The target is a GntR family transcriptional regulator from Ruminococcus.

Target sequence: MFQIDAMSREPVYEQIIHQMEQFILTDVLQPEAQIPSVRSVSMTNSINPRTILKAYTELDARGLIQSVPGKGYYVCADAQQKLLEKGREKMKDLTEMLTALAMAGVTKEEITACVEQAFTEAKELQKGGSQA

Starting minibinder sequence: GLSEEEIDYIVDDFLALLSKFMPDDAFWERYERLVNAKNKEEFEAAYRWFMENFKGEKYAEMRELLERFREFFMEQ

Predicted structure:
Amino acid sequence: MFQIDAMSREPVYEQIIHQMEQFILTDVLQPEAQIPSVRSVSMTNSINPRTILKAYTELDARGLIQSVPGKGYYVCADAQQKLLEKGREKMKDLTEMLTALAMAGVTKEEITACVEQAFTEAKELQKGGSQA
Amino acid sequence: GLSEEEIDYIVDDFLALLSKFMPDDAFWERYERLVNAKNKEEFEAAYRWFMENFKGEKYAEMRELLERFREFFMEQ
């Protein structure tokens, strides 16, 4: 289920976290769905299990997944709501980034085109996860 | 015997208990030797290390999970 790029500048554990968040946001993983075991992900992707446990521990700490002894890890019932709330808190960071780009000479038109592309890509991801 | 899916959860439970008993990351190499063992000799060596280092009632549940994993591995 994960697609890991070992050559990416993004650490593998962050790739796992981000993909899990996307699966939850797009309903690929619904509330209370079971997620793959640490061992299974490690073997399937040839990834150090420490890296996978680091990602799962962080997701658990964020309240997005939980461990159930003997049963594995599950998506928390309110995980999607938590992600949506966290996403809105990022608007301040976005403003700071846009300010820096503007000072570097990026035009408003270029930024607007990027925004349009982002919403188009989000729609495509949502088609893959759930019905309209 | 145990299915592949069932052994995955047994190994995850083992890892979760091991992480609670570790004061830091010191035992990760030993865990990796166990789960990445390529043959029975490698697995047995890794298994024995855990049995020698986690004795007593405190670790009984962890040892039980390890025994179930060993039984699965030896059936291969």
């Amino acid at each position: 289920m994960f697609q890991i790029d070992a050559m990416s500048r993004e650490p593998v554990y962050e790739q796992i976290i981000h993909q899990m968040e996307q699966f939850i946001l797009t309903d690929v993983l619904q509330p209370e769905a079971q997620i793959p075991s640490v061992r299974s992900v490690s073997m399937t992707n040839s990834i150090n299990p420490r890296t996978i446990l680091k990602a799962y521990t962080e997701l658990d700490a964020r309240g997005l997944i939980q461990s159930v002894p003997g049963k594995g890890y599950y998506v928390c019932a309110d995980a999607q709501q938590k992600l949506l709330e966290k996403g809105r808190e990022k608007m301040k960071d976005l403003t700071e980034m846009l300010t820096a780009l503007a000072m570097a000479g990026v035009t408003k038109e270029e930024i607007t085109a990027c925004v349009e592309q982002a919403f188009t890509e989000a729609k495509e991801l949502q088609k893959g996860g759930s019905q309209a | 015997g145990l299915s592949e899916e069932e052994i995955d959860y047994i190994v995850d439970d083992f890892l979760a208990l091991l992480s609670k008993f570790m004061p830091d990351d010191a035992f990760w190499e030993r865990y990796e030797r166990l789960v990445n063992a390529k043959n029975k000799e490698e697995f047995e060596a890794a298994y024995r290390w855990f049995m020698e280092n986690f004795k007593g009632e405190k670790y009984a549940e962890m040892r039980e999970l390890l025994e179930r994993f060993r039984e699965f591995f030896m059936e291969q």

Every structure and outcome here reflects a computed view of the interface, and none is a laboratory measurement.

The first mutant puts tyrosine in place of Glu4 and glutamine in place of Asp12 on the binder's first helix, and predicted binding is reduced. Glu4 only grazes the target's Arg39, whereas Asp12 sits against target Ser37 and Val38 and hydrogen bonds to the backbone of Val38 and Arg39. The mutant cannot be placed reliably. Losing the aspartate seems the likelier cause, though the substitutions are not separated. The starting design remains the template, the best so far and the basis for the next mutant.

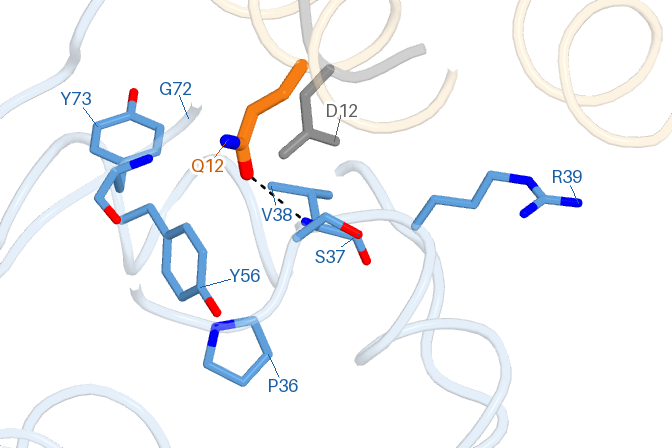
Glutamine in place of Asp12 near target Ser37, Val38 and Arg39, with the old side chain gray, the new one orange and target residues blue. Dashes in these pictures mark polar contacts in a single prediction; the text follows the consensus of the predictions, so the two can differ.

Introduced into this binder, isoleucine in place of Ala16 is a predicted improvement. The alanine, on the first helix, makes no lasting contact, while isoleucine reaches Tyr73 on a target strand, probably burying some of the ring's surface. Ile16 enters the template.

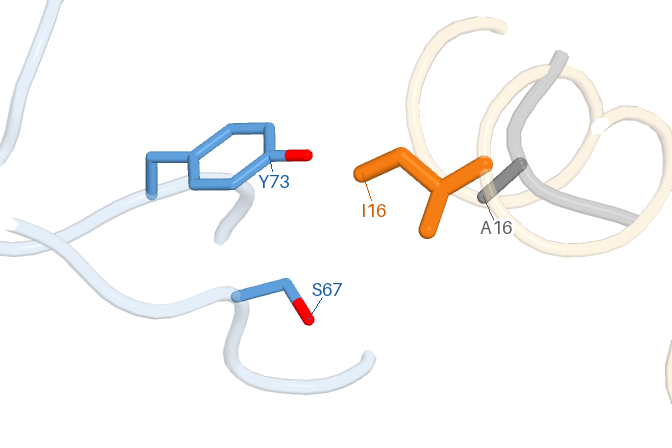
Isoleucine in place of Ala16, beside target Ser67 and Tyr73.

A mutant with phenylalanine in place of Tyr9, threonine in place of Asp12, tyrosine in place of Asp13 and phenylalanine in place of Trp28 is predicted to perform far worse than the template. In the template, Tyr9 lies against target Gln34, Ser37, Lys71 and Gly72, both aspartates bond to target backbone, and Trp28 on the second helix covers target Pro49, Arg50 and Leu53. With all of these disturbed, no convincing complex forms, and no single substitution can be blamed.

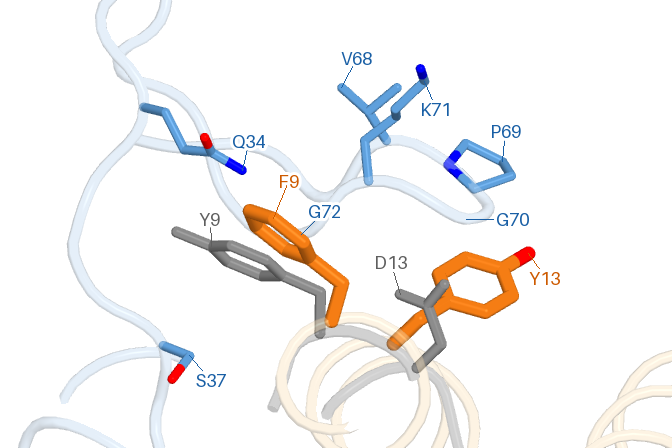
Phenylalanine in place of Tyr9 and tyrosine in place of Asp13, with target Gln34, Ser37 and Val68 through Gly72.

With threonine in place of Asp8, histidine in place of Asp12, methionine in place of Asp25 and serine in place of Trp28, modelled binding falls sharply. The binder gives up the salt bridges from Asp8 to target Arg39 and from Asp25 to target Arg50, along with the Asp12 carboxylate and the Trp28 ring. Its position becomes uncertain, plausibly through the combined loss of charge pairing and packing.

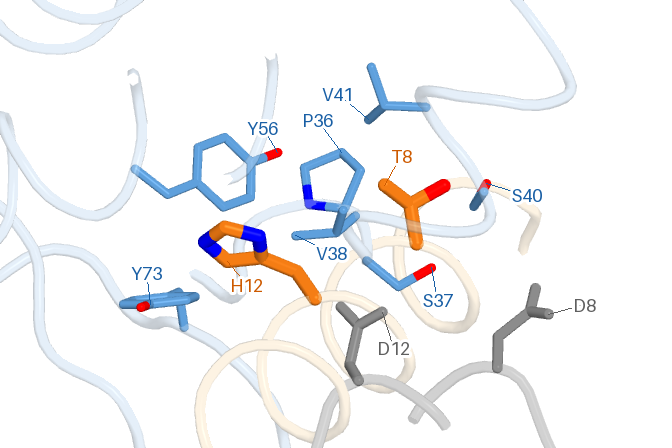
Histidine in place of Asp12 and threonine in place of Asp8, overlaid on the template's pose near target Ser37, Val38 and Ser40.

Tryptophan in place of Asp12, together with glutamine in place of Asp13, is a large setback for predicted binding. Both aspartates hydrogen bond to the target's main chain, Asp12 at Val38 and Arg39 and Asp13 at the loop residue Gly70. Such bonds need a close approach, which a bulky indole and a longer amide may prevent, and the mutant finds no settled position.

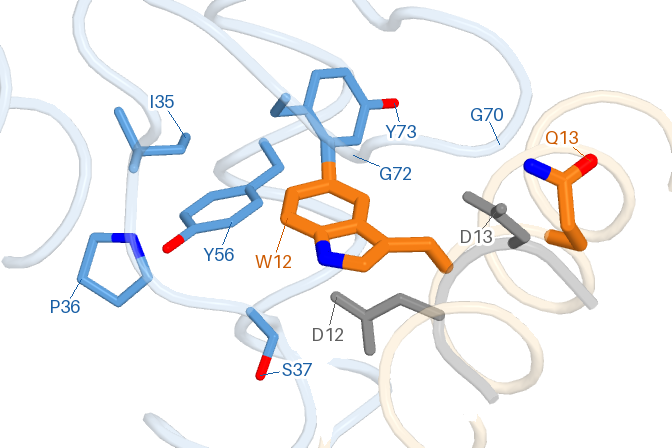
Tryptophan in place of Asp12 and glutamine in place of Asp13, near target Ser37, Tyr56, Gly70 and Tyr73.

The mutant with tyrosine in place of Asp8 and alanine in place of Asp13 fares worse than the template in the prediction. Tyrosine cannot form the salt bridge to target Arg39, and alanine has no side-chain group to bond with target Gly70. Either loss could explain why the docking becomes unreliable.

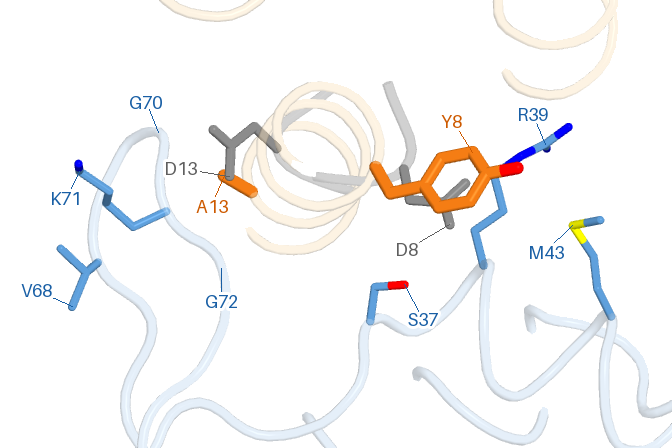
Alanine in place of Asp13 and tyrosine in place of Asp8, near target Arg39, Met43 and Gly70.

With tryptophan in place of Ile16, computed binding is reduced. Isoleucine fits against target Tyr73, but the tryptophan mutant has no well-defined binding mode. The space beside that ring apparently suits a medium-sized aliphatic group better than either a methyl or an indole.

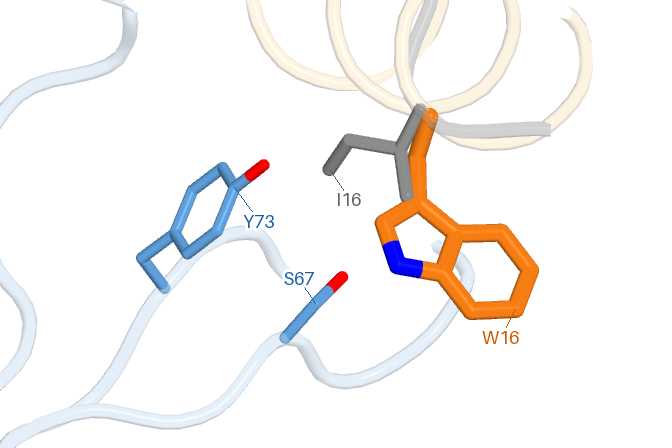
Tryptophan in place of Ile16, beside target Ser67 and Tyr73.

Introduced together, leucine in place of Ile16 and isoleucine in place of Val35 improve predicted binding. Their own contacts hardly explain it: Leu16 only brushes target Ser67 and Tyr73, and position 35 on the second helix trades a glancing contact with target Arg39 for one with Pro49. Elsewhere, binder Glu4 gains a salt bridge to Arg39, and binder Asp8 now touches and hydrogen bonds to target Ser37, suggesting a small shift in seating. Both substitutions are carried forward.

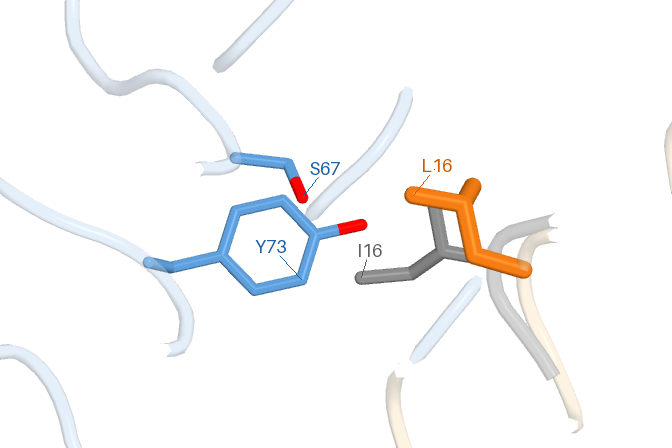
Leucine in place of Ile16, beside target Ser67 and Tyr73.

The mutant with isoleucine in place of Tyr9 is predicted to perform worse than this template. Tyrosine lies against target Gln34, Lys71 and Gly72 and hydrogen bonds to Gln34. Isoleucine keeps the latter two contacts and adds Gly70, but lets go of Gln34. On the binder's second helix, Glu32 gains contact with target Pro49 while Asp25 loses its packing against Arg50, so the cost may not be purely local.

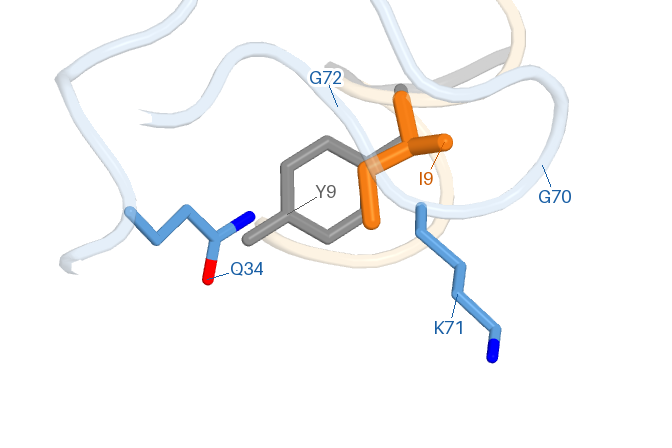
Isoleucine in place of Tyr9, with target Gln34, Gly70, Lys71 and Gly72.

With glutamate in place of Asp8, expected binding drops steeply. Aspartate nestles against target Ser37, hydrogen bonds to it and pairs with Arg39. Glutamate keeps the charge, yet the binder no longer docks convincingly, which suggests that the extra methylene puts the polar group out of register.

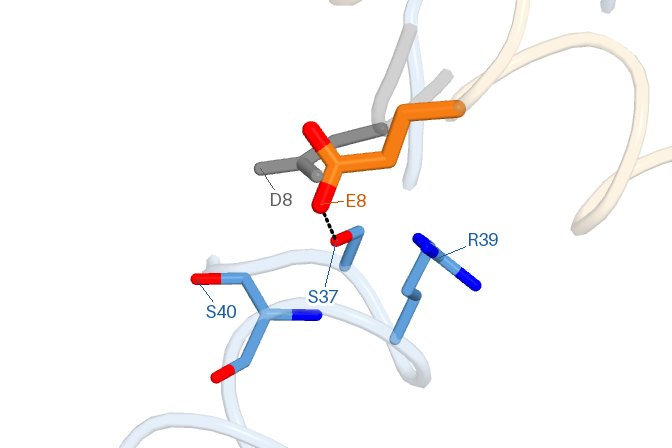
Glutamate in place of Asp8, with target Ser37, Arg39 and Ser40.

Combining glutamate in place of Asp8 with serine in place of Leu16 is a severe predicted setback. Besides disturbing the contacts with target Ser37 and Arg39, it removes the leucine that skims Ser67 and Tyr73, and the complex is again ill defined. Glutamate alone is already very costly, so the serine's share cannot be judged.

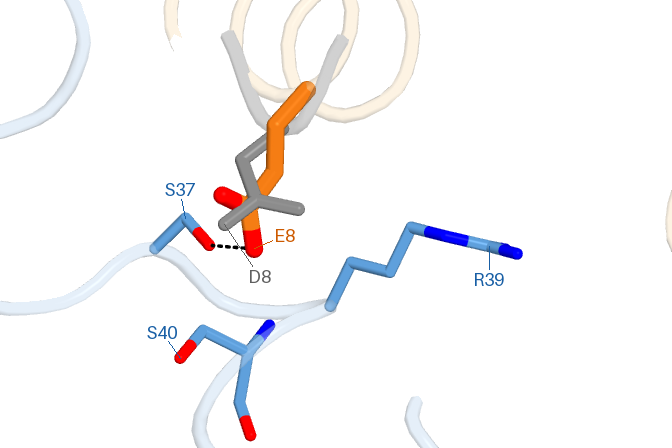
Target Ser37, Arg39 and Ser40 around glutamate in place of the binder's Asp8.

The mutant with asparagine in place of Asp8 and alanine in place of Ser19 is predicted to outperform the template. Asn8 gives up the salt bridge and the contacts with target Ser37, and instead lies against target Arg39 and hydrogen bonds to it. Binder position 19 has no persistent contact before or after, while Leu16 settles onto target Tyr73. The credit cannot be divided, but position 8 seems to need aspartate's size and polarity more than its charge. Both substitutions join the template.

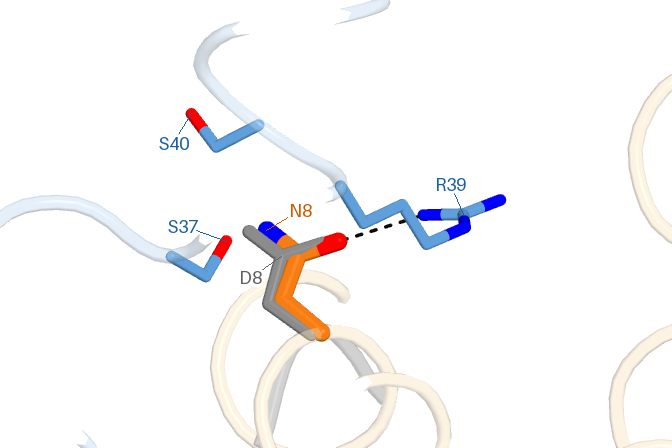
Asparagine in place of Asp8, with target Ser37, Arg39 and Ser40.

With leucine in place of Asp25, modelled binding is greatly reduced. This second-helix aspartate both touches target Arg50 and forms a salt bridge with it. Leucine preserves the touch without the charge pairing, so the carboxylate is probably what matters here.

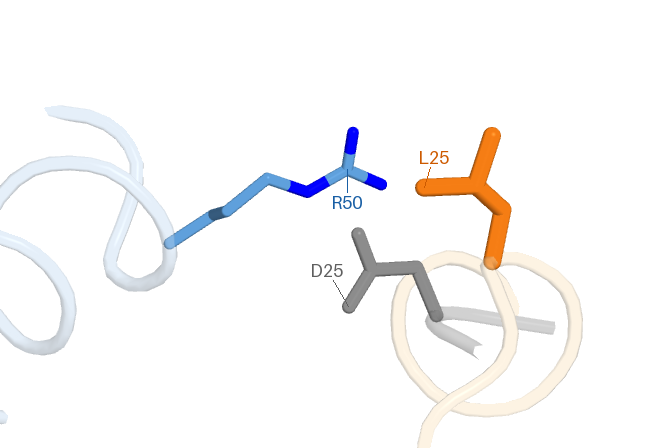
Leucine in place of Asp25, beside target Arg50.

Introduced into the current template, isoleucine in place of Tyr9 is an improvement for predicted binding, and it is kept. Locally it does much the same as before, leaving target Gln34, and here Ser37 too, to lie along Gly70, Lys71 and Gly72. Those contacts do not explain the reversal. The two templates differ only by Asn8 and Ala19, so one possibility is that the neighbouring asparagine changes how the first helix best sits against this loop.

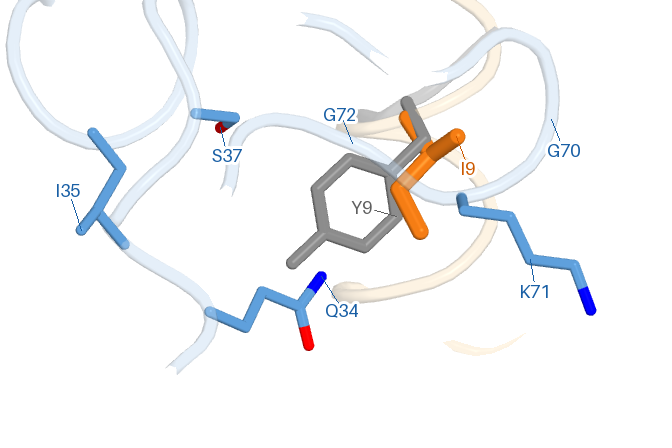
Isoleucine in place of Tyr9, with target Gln34, Ser37 and Gly70 through Gly72.

The mutant with phenylalanine in place of Leu15 is computed to perform far worse than the template. Leucine reaches from the first helix to target Leu53, and with phenylalanine no trustworthy arrangement emerges. Both side chains are hydrophobic, so the trouble is probably the size and rigidity of the ring.

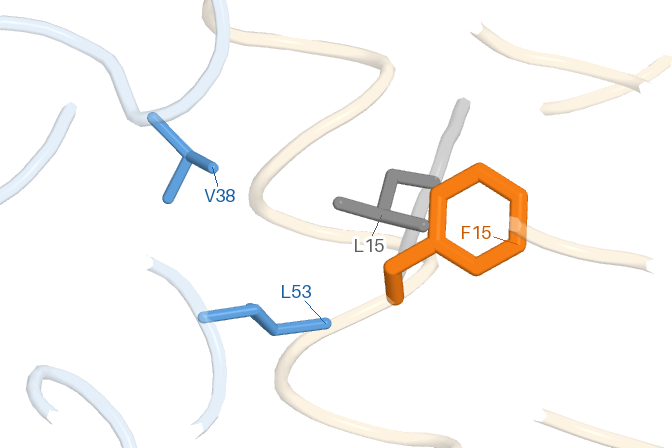
Phenylalanine in place of Leu15, with target Val38 and Leu53.

With glutamate in place of Asp12, asparagine in place of both Asp13 and Asp25, and glutamine in place of Glu32, predicted binding is much weaker. In the template, Asp12 and Asp13 bond to target backbone, Asp25 meets target Arg50, and Glu32 hydrogen bonds to target Asn48. Each substitution looks conservative, but together they lengthen a closely fitted side chain and remove three negative charges facing an arginine-bearing surface. That may be why the binder loses its defined position.

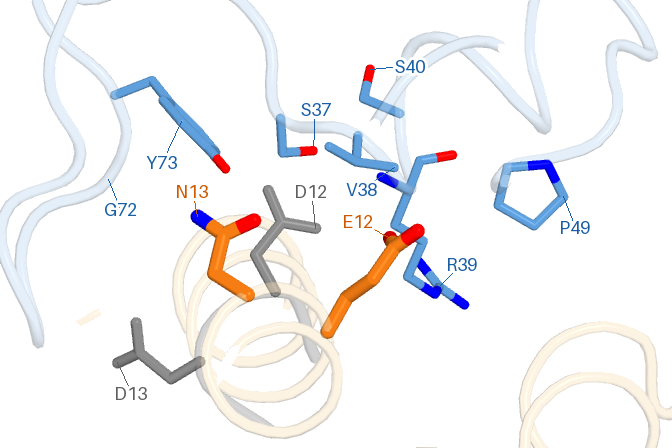
Asparagine in place of Asp13 and glutamate in place of Asp12, overlaid on the template's pose near target Ser37, Val38, Arg39 and Gly72.

Aspartate in place of Phe27, paired with phenylalanine in place of Trp28, is a setback for modelled binding. Position 27 has no stable target contact in either form. The smaller ring at 28 keeps target Arg50 and Leu53 but loses Pro49. The binder's first helix also changes its contacts: Asn8 gains target Ser37 and Asp12 gains Tyr73, while Ile9 loses Gly72 and Leu15 loses Leu53. Thinner hydrophobic packing could be responsible, as could an effect of Asp27 on the binder's own fold.

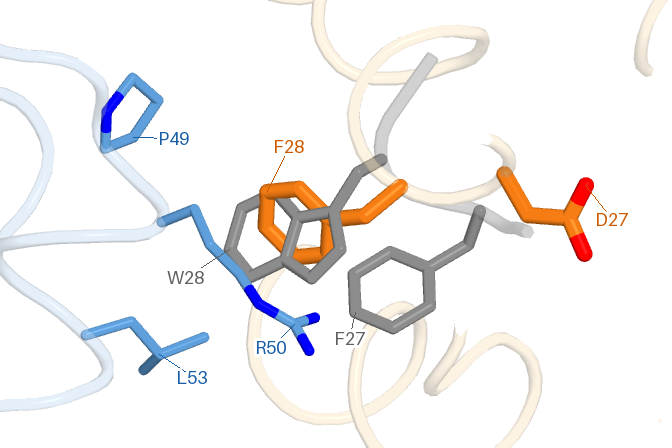
Phenylalanine in place of Trp28 and aspartate in place of Phe27, with target Pro49, Arg50 and Leu53.

The mutant with phenylalanine in place of Tyr31 and lysine in place of Ile35 is expected to bind far worse than the template. Both original side chains rest on target Pro49, and the mutant cannot be docked with any certainty. A charged lysine may suit that nonpolar ring poorly, although the missing tyrosine hydroxyl could also matter.

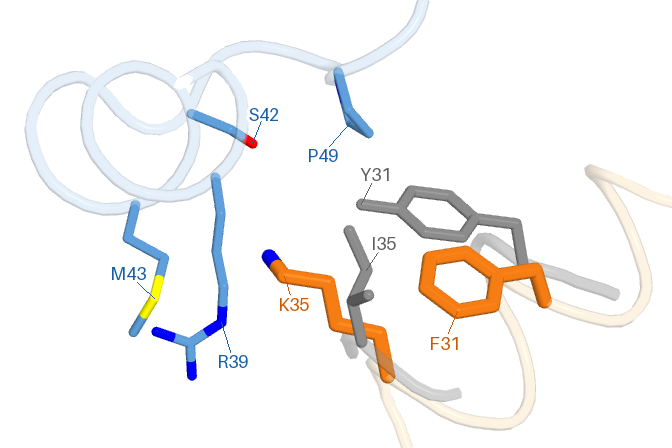
Lysine in place of Ile35 and phenylalanine in place of Tyr31, overlaid on the template's pose near target Arg39, Ser42, Met43 and Pro49.

With alanine in place of Ile7, phenylalanine in place of Trp28, histidine in place of Asn36 and tryptophan in place of Phe72, predicted binding is enhanced. Ala7 gives up a faint contact with target Arg39, and Phe28 retains only Arg50 among the tryptophan's partners. In return, His36 hydrogen bonds to target Ser42 and leans on Met43, where asparagine had no regular partner, and Trp72 on the fourth helix lies against the Arg39 that phenylalanine scarcely reached. Binder Asn8, Leu15 and Glu32 add packing against target Ser37, Val38 and Asn48 respectively, while Asp25 loses its packing against Arg50. The gains presumably outweigh the losses, but none of the substitutions can be credited alone. All four are kept.

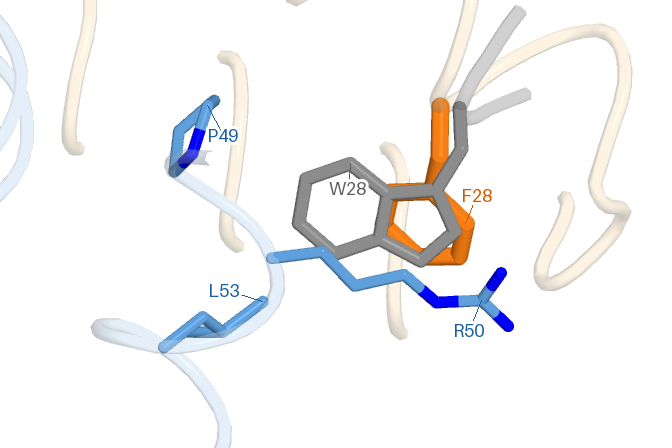
Phenylalanine in place of Trp28, with target Pro49, Arg50 and Leu53.

This mutant is the best design overall, with a confidently modelled interface and far better predicted binding than the start. It carries Ala7, Asn8, Ile9, Leu16, Ala19, Phe28, Ile35, His36 and Trp72.

Final sequence: GLSEEEANIIVDDFLLLLAKFMPDDAFFERYERLIHAKNKEEFEAAYRWFMENFKGEKYAEMRELLERFREWFMEQ

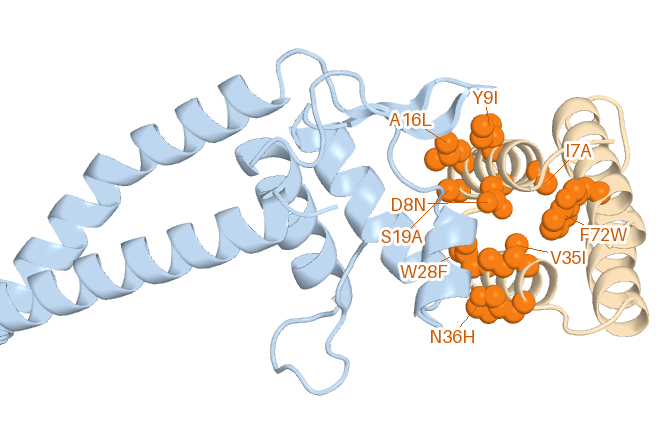
The whole final complex, with the target pale blue, the binder pale orange and the side chains that differ from the start as orange spheres.

Along the binder's first helix, the predictions favor short polar side chains facing the target's Ser37 to Arg39 segment and its Gly70 loop. Asp12 and Asp13 bond to backbone there, and every mutant altering either does worse, although neither is changed alone. Position 8 takes asparagine or aspartate, and the longer glutamate is best avoided. Medium-sized aliphatic residues fill in around them: leucine at 15 against target Val38 and Leu53, and leucine or isoleucine at 16 against target Tyr73. The aromatic replacements tried at those two positions are disfavored. Isoleucine at 9 follows the target's Gly70 to Gly72 loop, but beats tyrosine only in the template containing Asn8 and Ala19.

On the second helix, the predictions favor keeping the charge of Asp25 opposite target Arg50, with an aromatic ring at 28 against the same arginine. Binder Tyr31 and Ile35 cover target Pro49, where introducing a lysine looks risky, while Glu32 and His36 offer hydrogen bonds to target Asn48 and Ser42. Target Arg39 is a focal point, paired with binder Glu4, hydrogen bonded by Asn8 and surrounded by Val11, Ile35, Phe69 and Trp72. Overall, the favored binder meets both arginines with acids, reaches exposed backbone with short polar groups, and covers the nonpolar patches without crowding them.